A helical minibinder for a phage tail tube assembly chaperone

A largely helical protein surface poses a mixed chemical problem. Its leucines, isoleucines and methionines offer nonpolar area to bury, but they lie among amides and charges that need new partners once water is displaced. Such is the site on this target, a phage tail tube assembly chaperone from Liquorilactobacillus nagelii, possibly represented here by a single domain.

Target sequence: MKILQKEFSSKSFEVKASNKNMRKAYKMQLVMAKAGDIEGKEPVLQIQQALDVTNQLVDFISSVLKLDDDQLEKLDDLESEKTIKIANHIILRLMGLTDQQIKESEEEQKKEEKK

Starting binder, 94 residues: EKEMTLDERVDKKLEEIKEQQKELKEKSKEYKKLIEEVPKAFGGNPNPPEPFDKELKKKLLEAQQDFMAVLKKYFKQPLDITAEELELIEKRSQ

The binder meets the target mainly through its first two helices, with a little help from its loops and third helix. All structures and binding outcomes here are computational estimates, and none has been measured. Each design is made from the best binder so far, called the reference, and compared with it. Mutations are always in the binder.

With K57R/L71F in place, the binder is predicted to bind the target better. Both positions lie in helix 2. Arginine keeps the lysine's hydrogen bond to the backbone of target G96, while F71 retains the leucine's contact with target M32 and also reaches I84. The larger ring plausibly covers more nonpolar surface, though the mutations are not tested separately. This design becomes the reference.

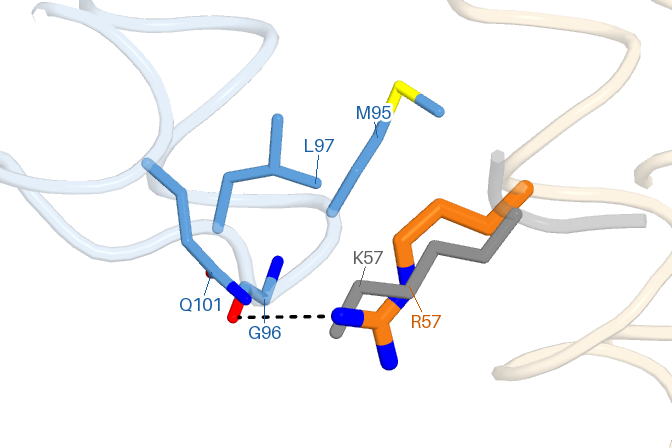
K57R near target M95, G96, L97 and Q101, with the old side chain gray, the new one orange and target residues blue. Here and below, any dashes link polar atoms that lie close in one sampled model; the discussion ignores those that don't recur across predictions.

After L60Y/Q64N, the modelled binder likely binds tighter. In helix 2, L60 touches only target M95, whereas tyrosine extends to L92 and L97 and hydrogen-bonds to Q29. A ring with a polar tip seems well suited to a nonpolar patch edged by an amide. The shorter N64 preserves the hydrogen bond to target N88 and rests against L92. Both mutations are carried forward.

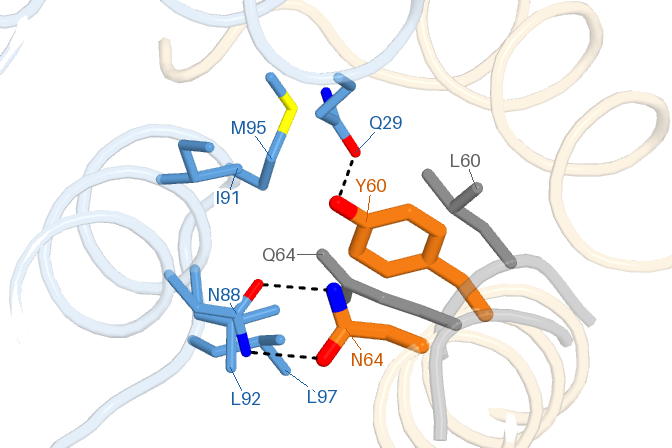
L60Y/Q64N among target Q29, N88, L92, M95 and L97.

The computed reading of Y31V/I35G is a probable loss in affinity. In helix 1, valine gives up the tyrosine's hydrogen bond to target Q29 and its contact with A33. Glycine leaves the target's Y26, Q29 and L30 largely uncovered and may also destabilize the helix. The reference stands.

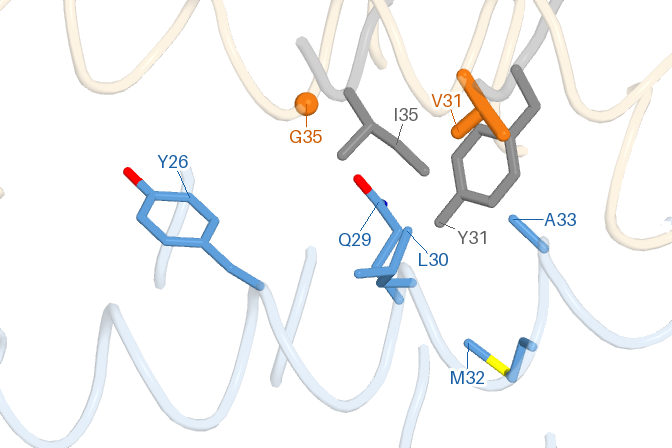
Y31V/I35G opposite target Y26, Q29, L30 and A33.

For N64T/Q65R, predicted binding is down. R65 forms salt bridges with target E108 and E112, where glutamine makes only glancing contacts, but T64 loses the hydrogen bond to target N88 and draws away from L92. Exposed ion pairs compete with water and may not repay the lost amide pairing. Neither mutation is kept.

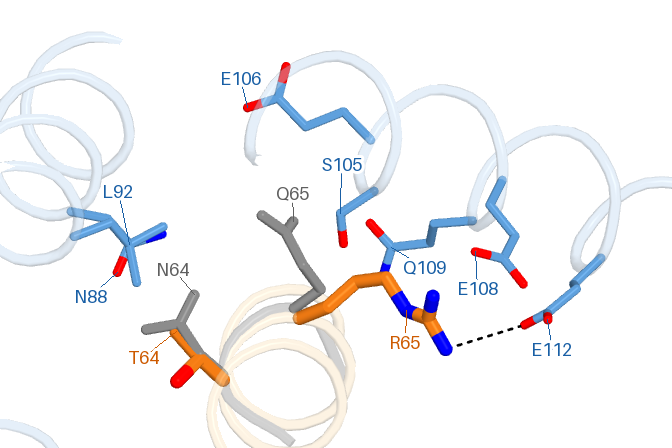
N64T/Q65R near target N88, L92, E108, Q109 and E112.

With K32R/F42Y in place, the binder is expected to bind about the same. Arginine reproduces the lysine's salt bridge to target D37 and its contact with A33, so either cation appears to serve. At the end of helix 1, F42 only grazes target M95, and tyrosine finds no lasting partner. The reference is unchanged.

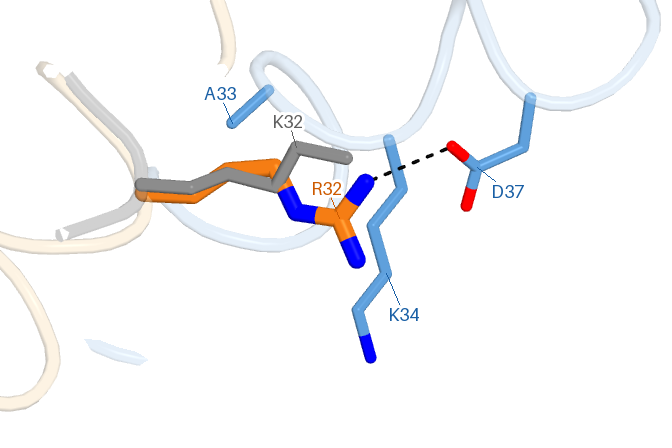
K32R beside target A33, K34 and D37.

After L24Y/G44Y, the modelled binder likely binds more loosely. Y24 keeps the leucine's contacts with target A35 and G36 and adds a hydrogen bond to the M32 backbone, but binder K25 loses its contacts with target G36 and E39. Y44 merely brushes target N19 and Y26, and may strain a loop position that suits glycine. The pair is dropped.

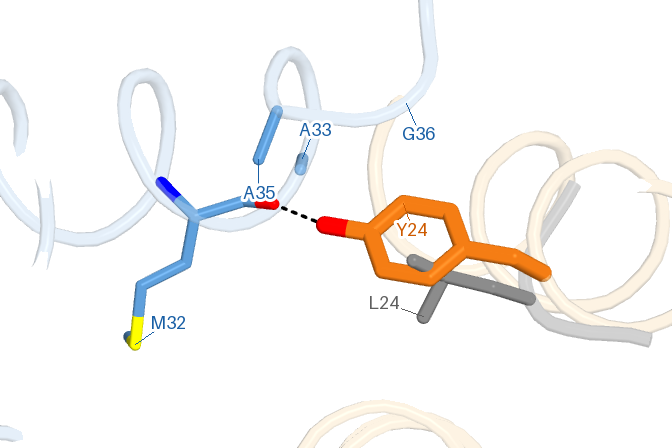
L24Y against target M32, A33, A35 and G36.

The computed reading of V38T/E90S is probably no real difference. Threonine in helix 1 sits against target M95 a little more firmly than the similarly shaped valine. In helix 3, serine, like glutamate, only skims target V44. The reference stays.

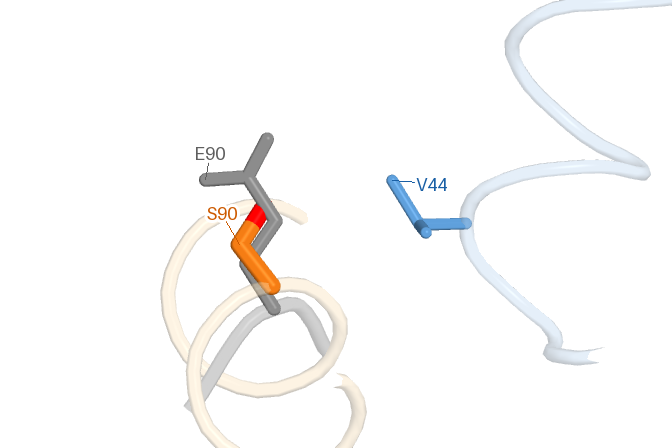
E90S next to target V44.

For Q21R/P39Q, predicted binding is up. R21 keeps the glutamine's hydrogen bond to target Q46, and Q39 touches target Y26 as proline does. The contacts do not explain the gain, although removing a proline could steady helix 1. This design is the new reference.

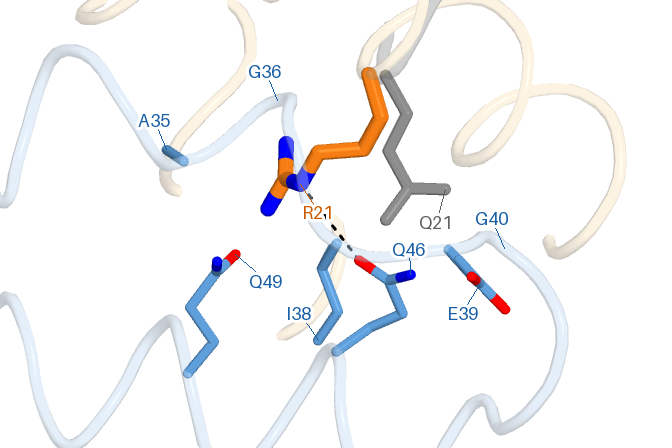
Q21R near target G36, I38, E39 and Q46.

With F52L/Q65A in place, the binder is predicted to bind worse. In the loop before helix 2, F52 lies against target M95, which leucine scarcely reaches. Alanine likewise gives up most of the glutamine's contact with target S105. Either loss could be responsible, and the reference is retained.

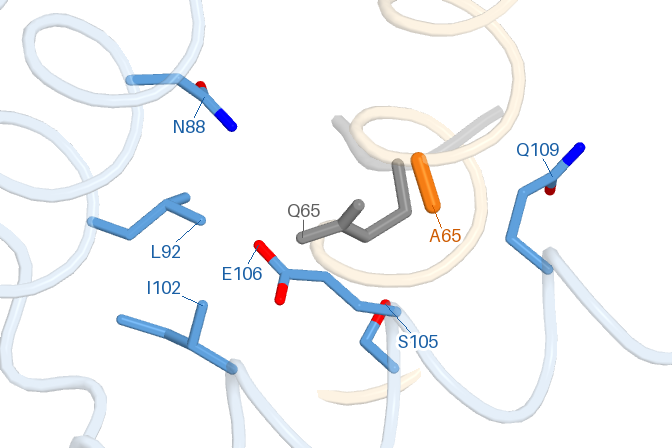
Q65A facing target S105, E106 and Q109.

After L61A/K72Q, the modelled binder likely binds far more loosely. From helix 2, L61 spans the target's L92, L97, Q101 and S105, whereas alanine reaches only L97. Q72 trades the lysine's contact with target E81 for one with I84 and removes a positive charge near that acid. A gap at position 61 is a plausible cause, though it is not isolated. Both mutations are discarded.

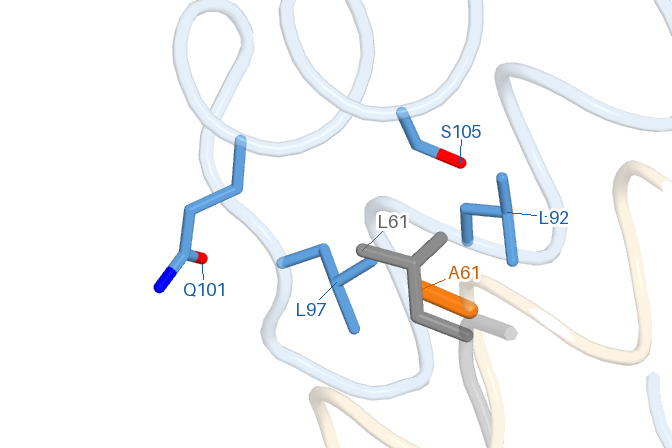
L61A among target L92, L97, Q101 and S105.

The computed reading of K18E/P78A is a probable gain in affinity. K18 in helix 1 has no persistent partner, and glutamate only brushes target G40 and Q46. A78 makes less contact than proline, which rests on target Q46 and I47. Binder R21 now hydrogen-bonds to the backbone of target G36, so the benefit may be indirect, perhaps through helix geometry or E18 steadying the arginine one turn away. This becomes the reference.

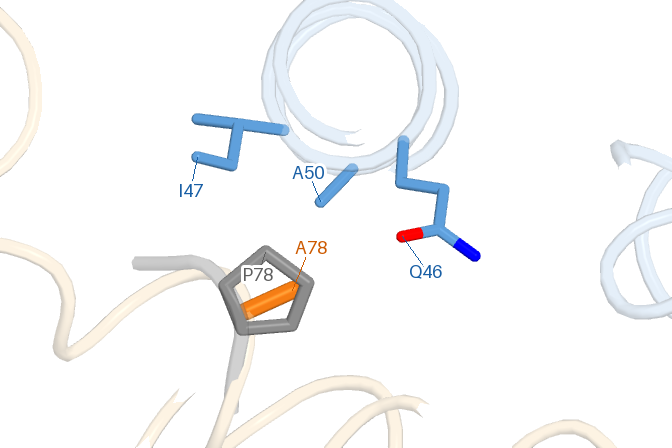
P78A beside target Q46, I47 and A50.

For Q65A/E90K, predicted binding is flat. A65 touches target Q109 in place of S105, and K90 loosens the glutamate's contact with target V44. Since alanine is tolerated here, F52L becomes the likelier cause of the loss with F52L/Q65A, although the backgrounds differ. The reference is kept.

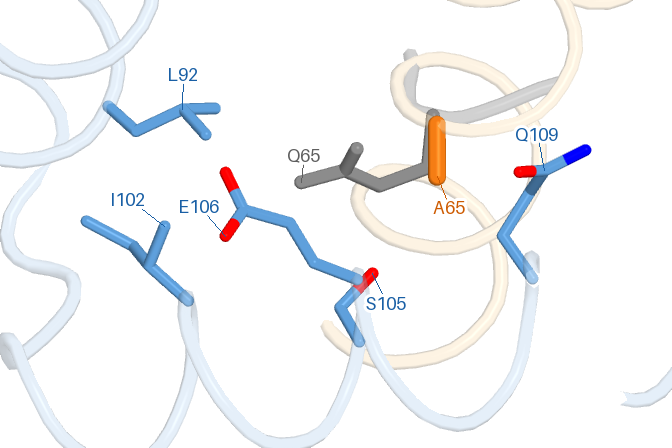
Q65A near target L92, S105, E106 and Q109.

With E18N/I35S in place, the binder is expected to bind worse. Serine hydrogen-bonds to target Q29 but abandons the isoleucine's contacts with Y26 and L30. N18 loses the glutamate's faint contacts, and the salt bridge from binder K32 to target D37 disappears. As with glycine, a small residue at 35 seems to leave nonpolar surface bare. Neither mutation is adopted.

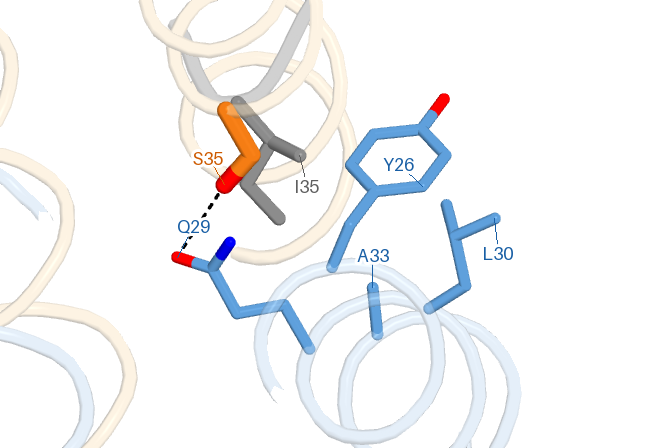
I35S opposite target Y26, Q29, L30 and A33.

After E18K/K76G, the modelled binder likely binds more loosely. With lysine back at 18, binder R21 loses its hydrogen bond to target G36, consistent with a supporting role for the glutamate. Glycine, however, also removes the light contact of K76 with target S80 and E81 and may weaken helix 2. The reference holds.

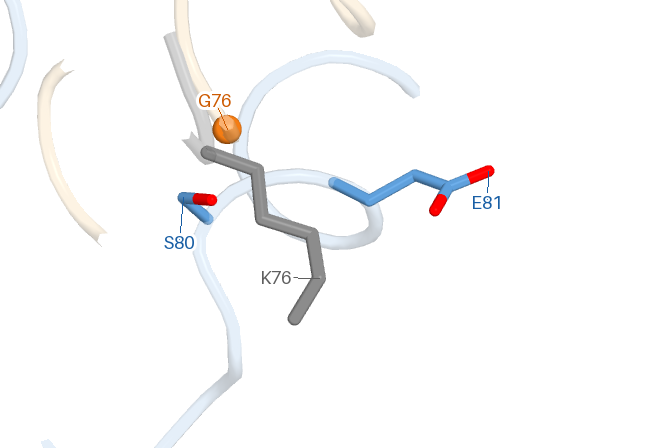
K76G near target S80 and E81.

The computed reading of D66K/I89V is probably no real change. Position 66 only grazes target Q109 with either charge. In helix 3, valine keeps the isoleucine's contact with target P43 and adds V44, a conservative exchange that leaves the reference in place.

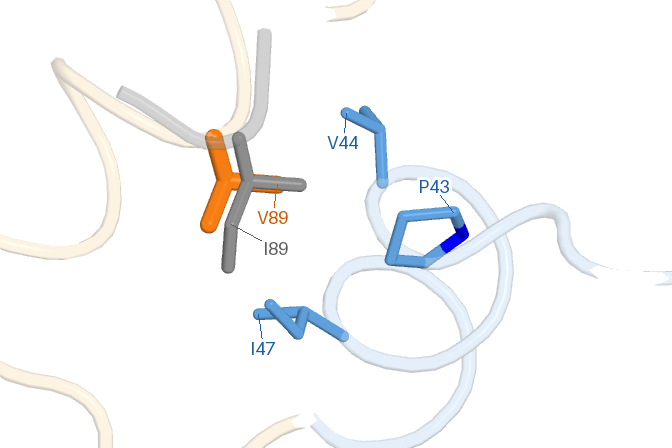
I89V beside target P43, V44 and I47.

For S28A/D66I, predicted binding is flat. Serine and alanine at 28 both skim target A33, and isoleucine at 66 engages target Q109 no more than aspartate does. Added hydrophobicity presumably earns little where it is not buried. The pair is not kept.

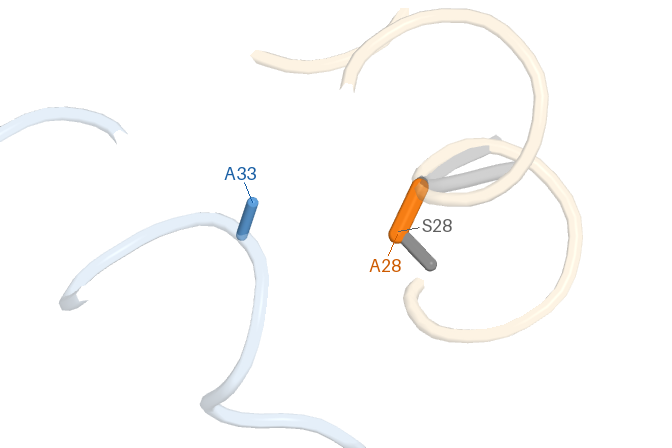
S28A facing target A33.

With N45S/A69S in place, the binder is expected to bind about the same. In the loop, S45 loses the asparagine's faint contact with target N19. In helix 2, S69 turns a marginal contact into a hydrogen bond to target E113, which probably just replaces one to water. The reference remains.

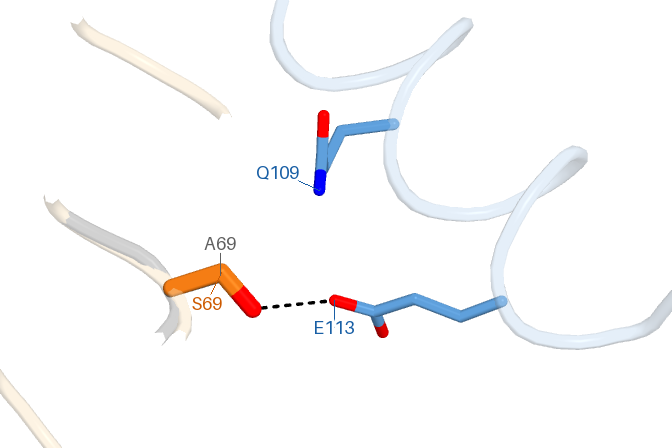
A69S near target Q109 and E113.

After R21K/R57W, the modelled binder likely binds as before. K21 exchanges the hydrogen bond to target G36 for contacts with I38 and E39. W57 keeps the arginine's contact with target L97 and adds a hydrogen bond to the M95 backbone. The changes may offset each other, or both positions may be permissive. Neither is carried forward.

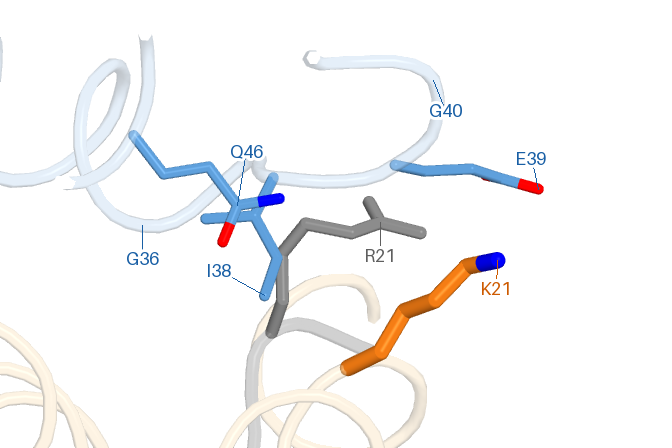
R21K near target G36, I38, E39 and Q46.

The computed reading of L61K/E90R is probably no real difference. K61 still contacts target L97 and S105, though not L92 or Q101, and R90 touches target V44 as glutamate does. Unlike alanine, lysine has a long aliphatic stem that may partly stand in for leucine. The reference is unchanged.

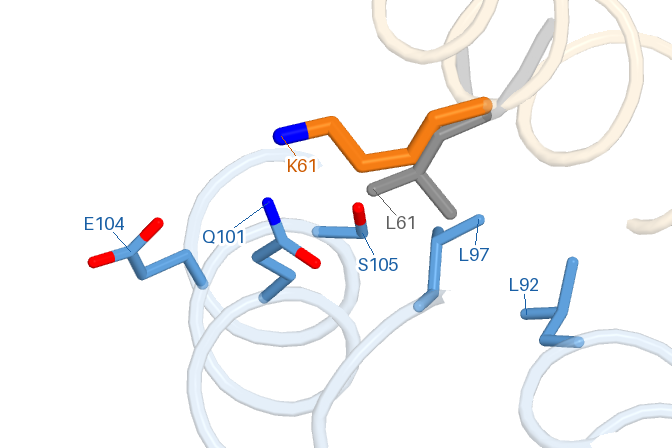
L61K among target L92, L97, Q101 and S105.

The best design overall carries K18E/Q21R/P39Q/K57R/L60Y/Q64N/L71F/P78A. It is predicted to bind far better than the starting binder, with a confidently modelled interface.

Final sequence: EKEMTLDERVDKKLEEIEEQRKELKEKSKEYKKLIEEVQKAFGGNPNPPEPFDKELRKKYLEANQDFMAVFKKYFKQALDITAEELELIEKRSQ

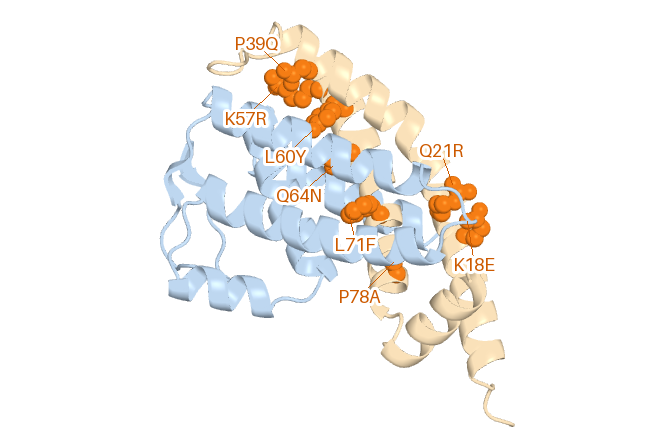
The final complex, with the target pale blue, the binder pale orange and side chains that differ from the start as orange spheres.

Because mutations come in pairs, individual preferences remain inferences. The predictions favor a broad, mostly nonpolar face on helix 2. Binder Y60 and a long side chain at 61 cover the target's L92, M95 and L97, while F67, M68, F71 and F75 continue across target M32, I84, A50 and V53. From helix 1 and the following loop, binder I35 covers target Y26 and L30, and F52 appears useful near target M95.

The favored polar groups have well-placed partners: tyrosines at binder 31 and 60 for target Q29, an amide at 64 for target N88, and a cation at 32 for target D37. Glutamate at 18 accompanies better predictions, perhaps by positioning binder R21. Binder positions 28, 66, 69 and 90 tolerate the changes tried. The predictions argue against small residues at 31, 35 and 61, glycine within the helices, tyrosines at 24 and 44 together, and giving up close-fitting contacts for exposed salt bridges or an isolated hydrogen bond.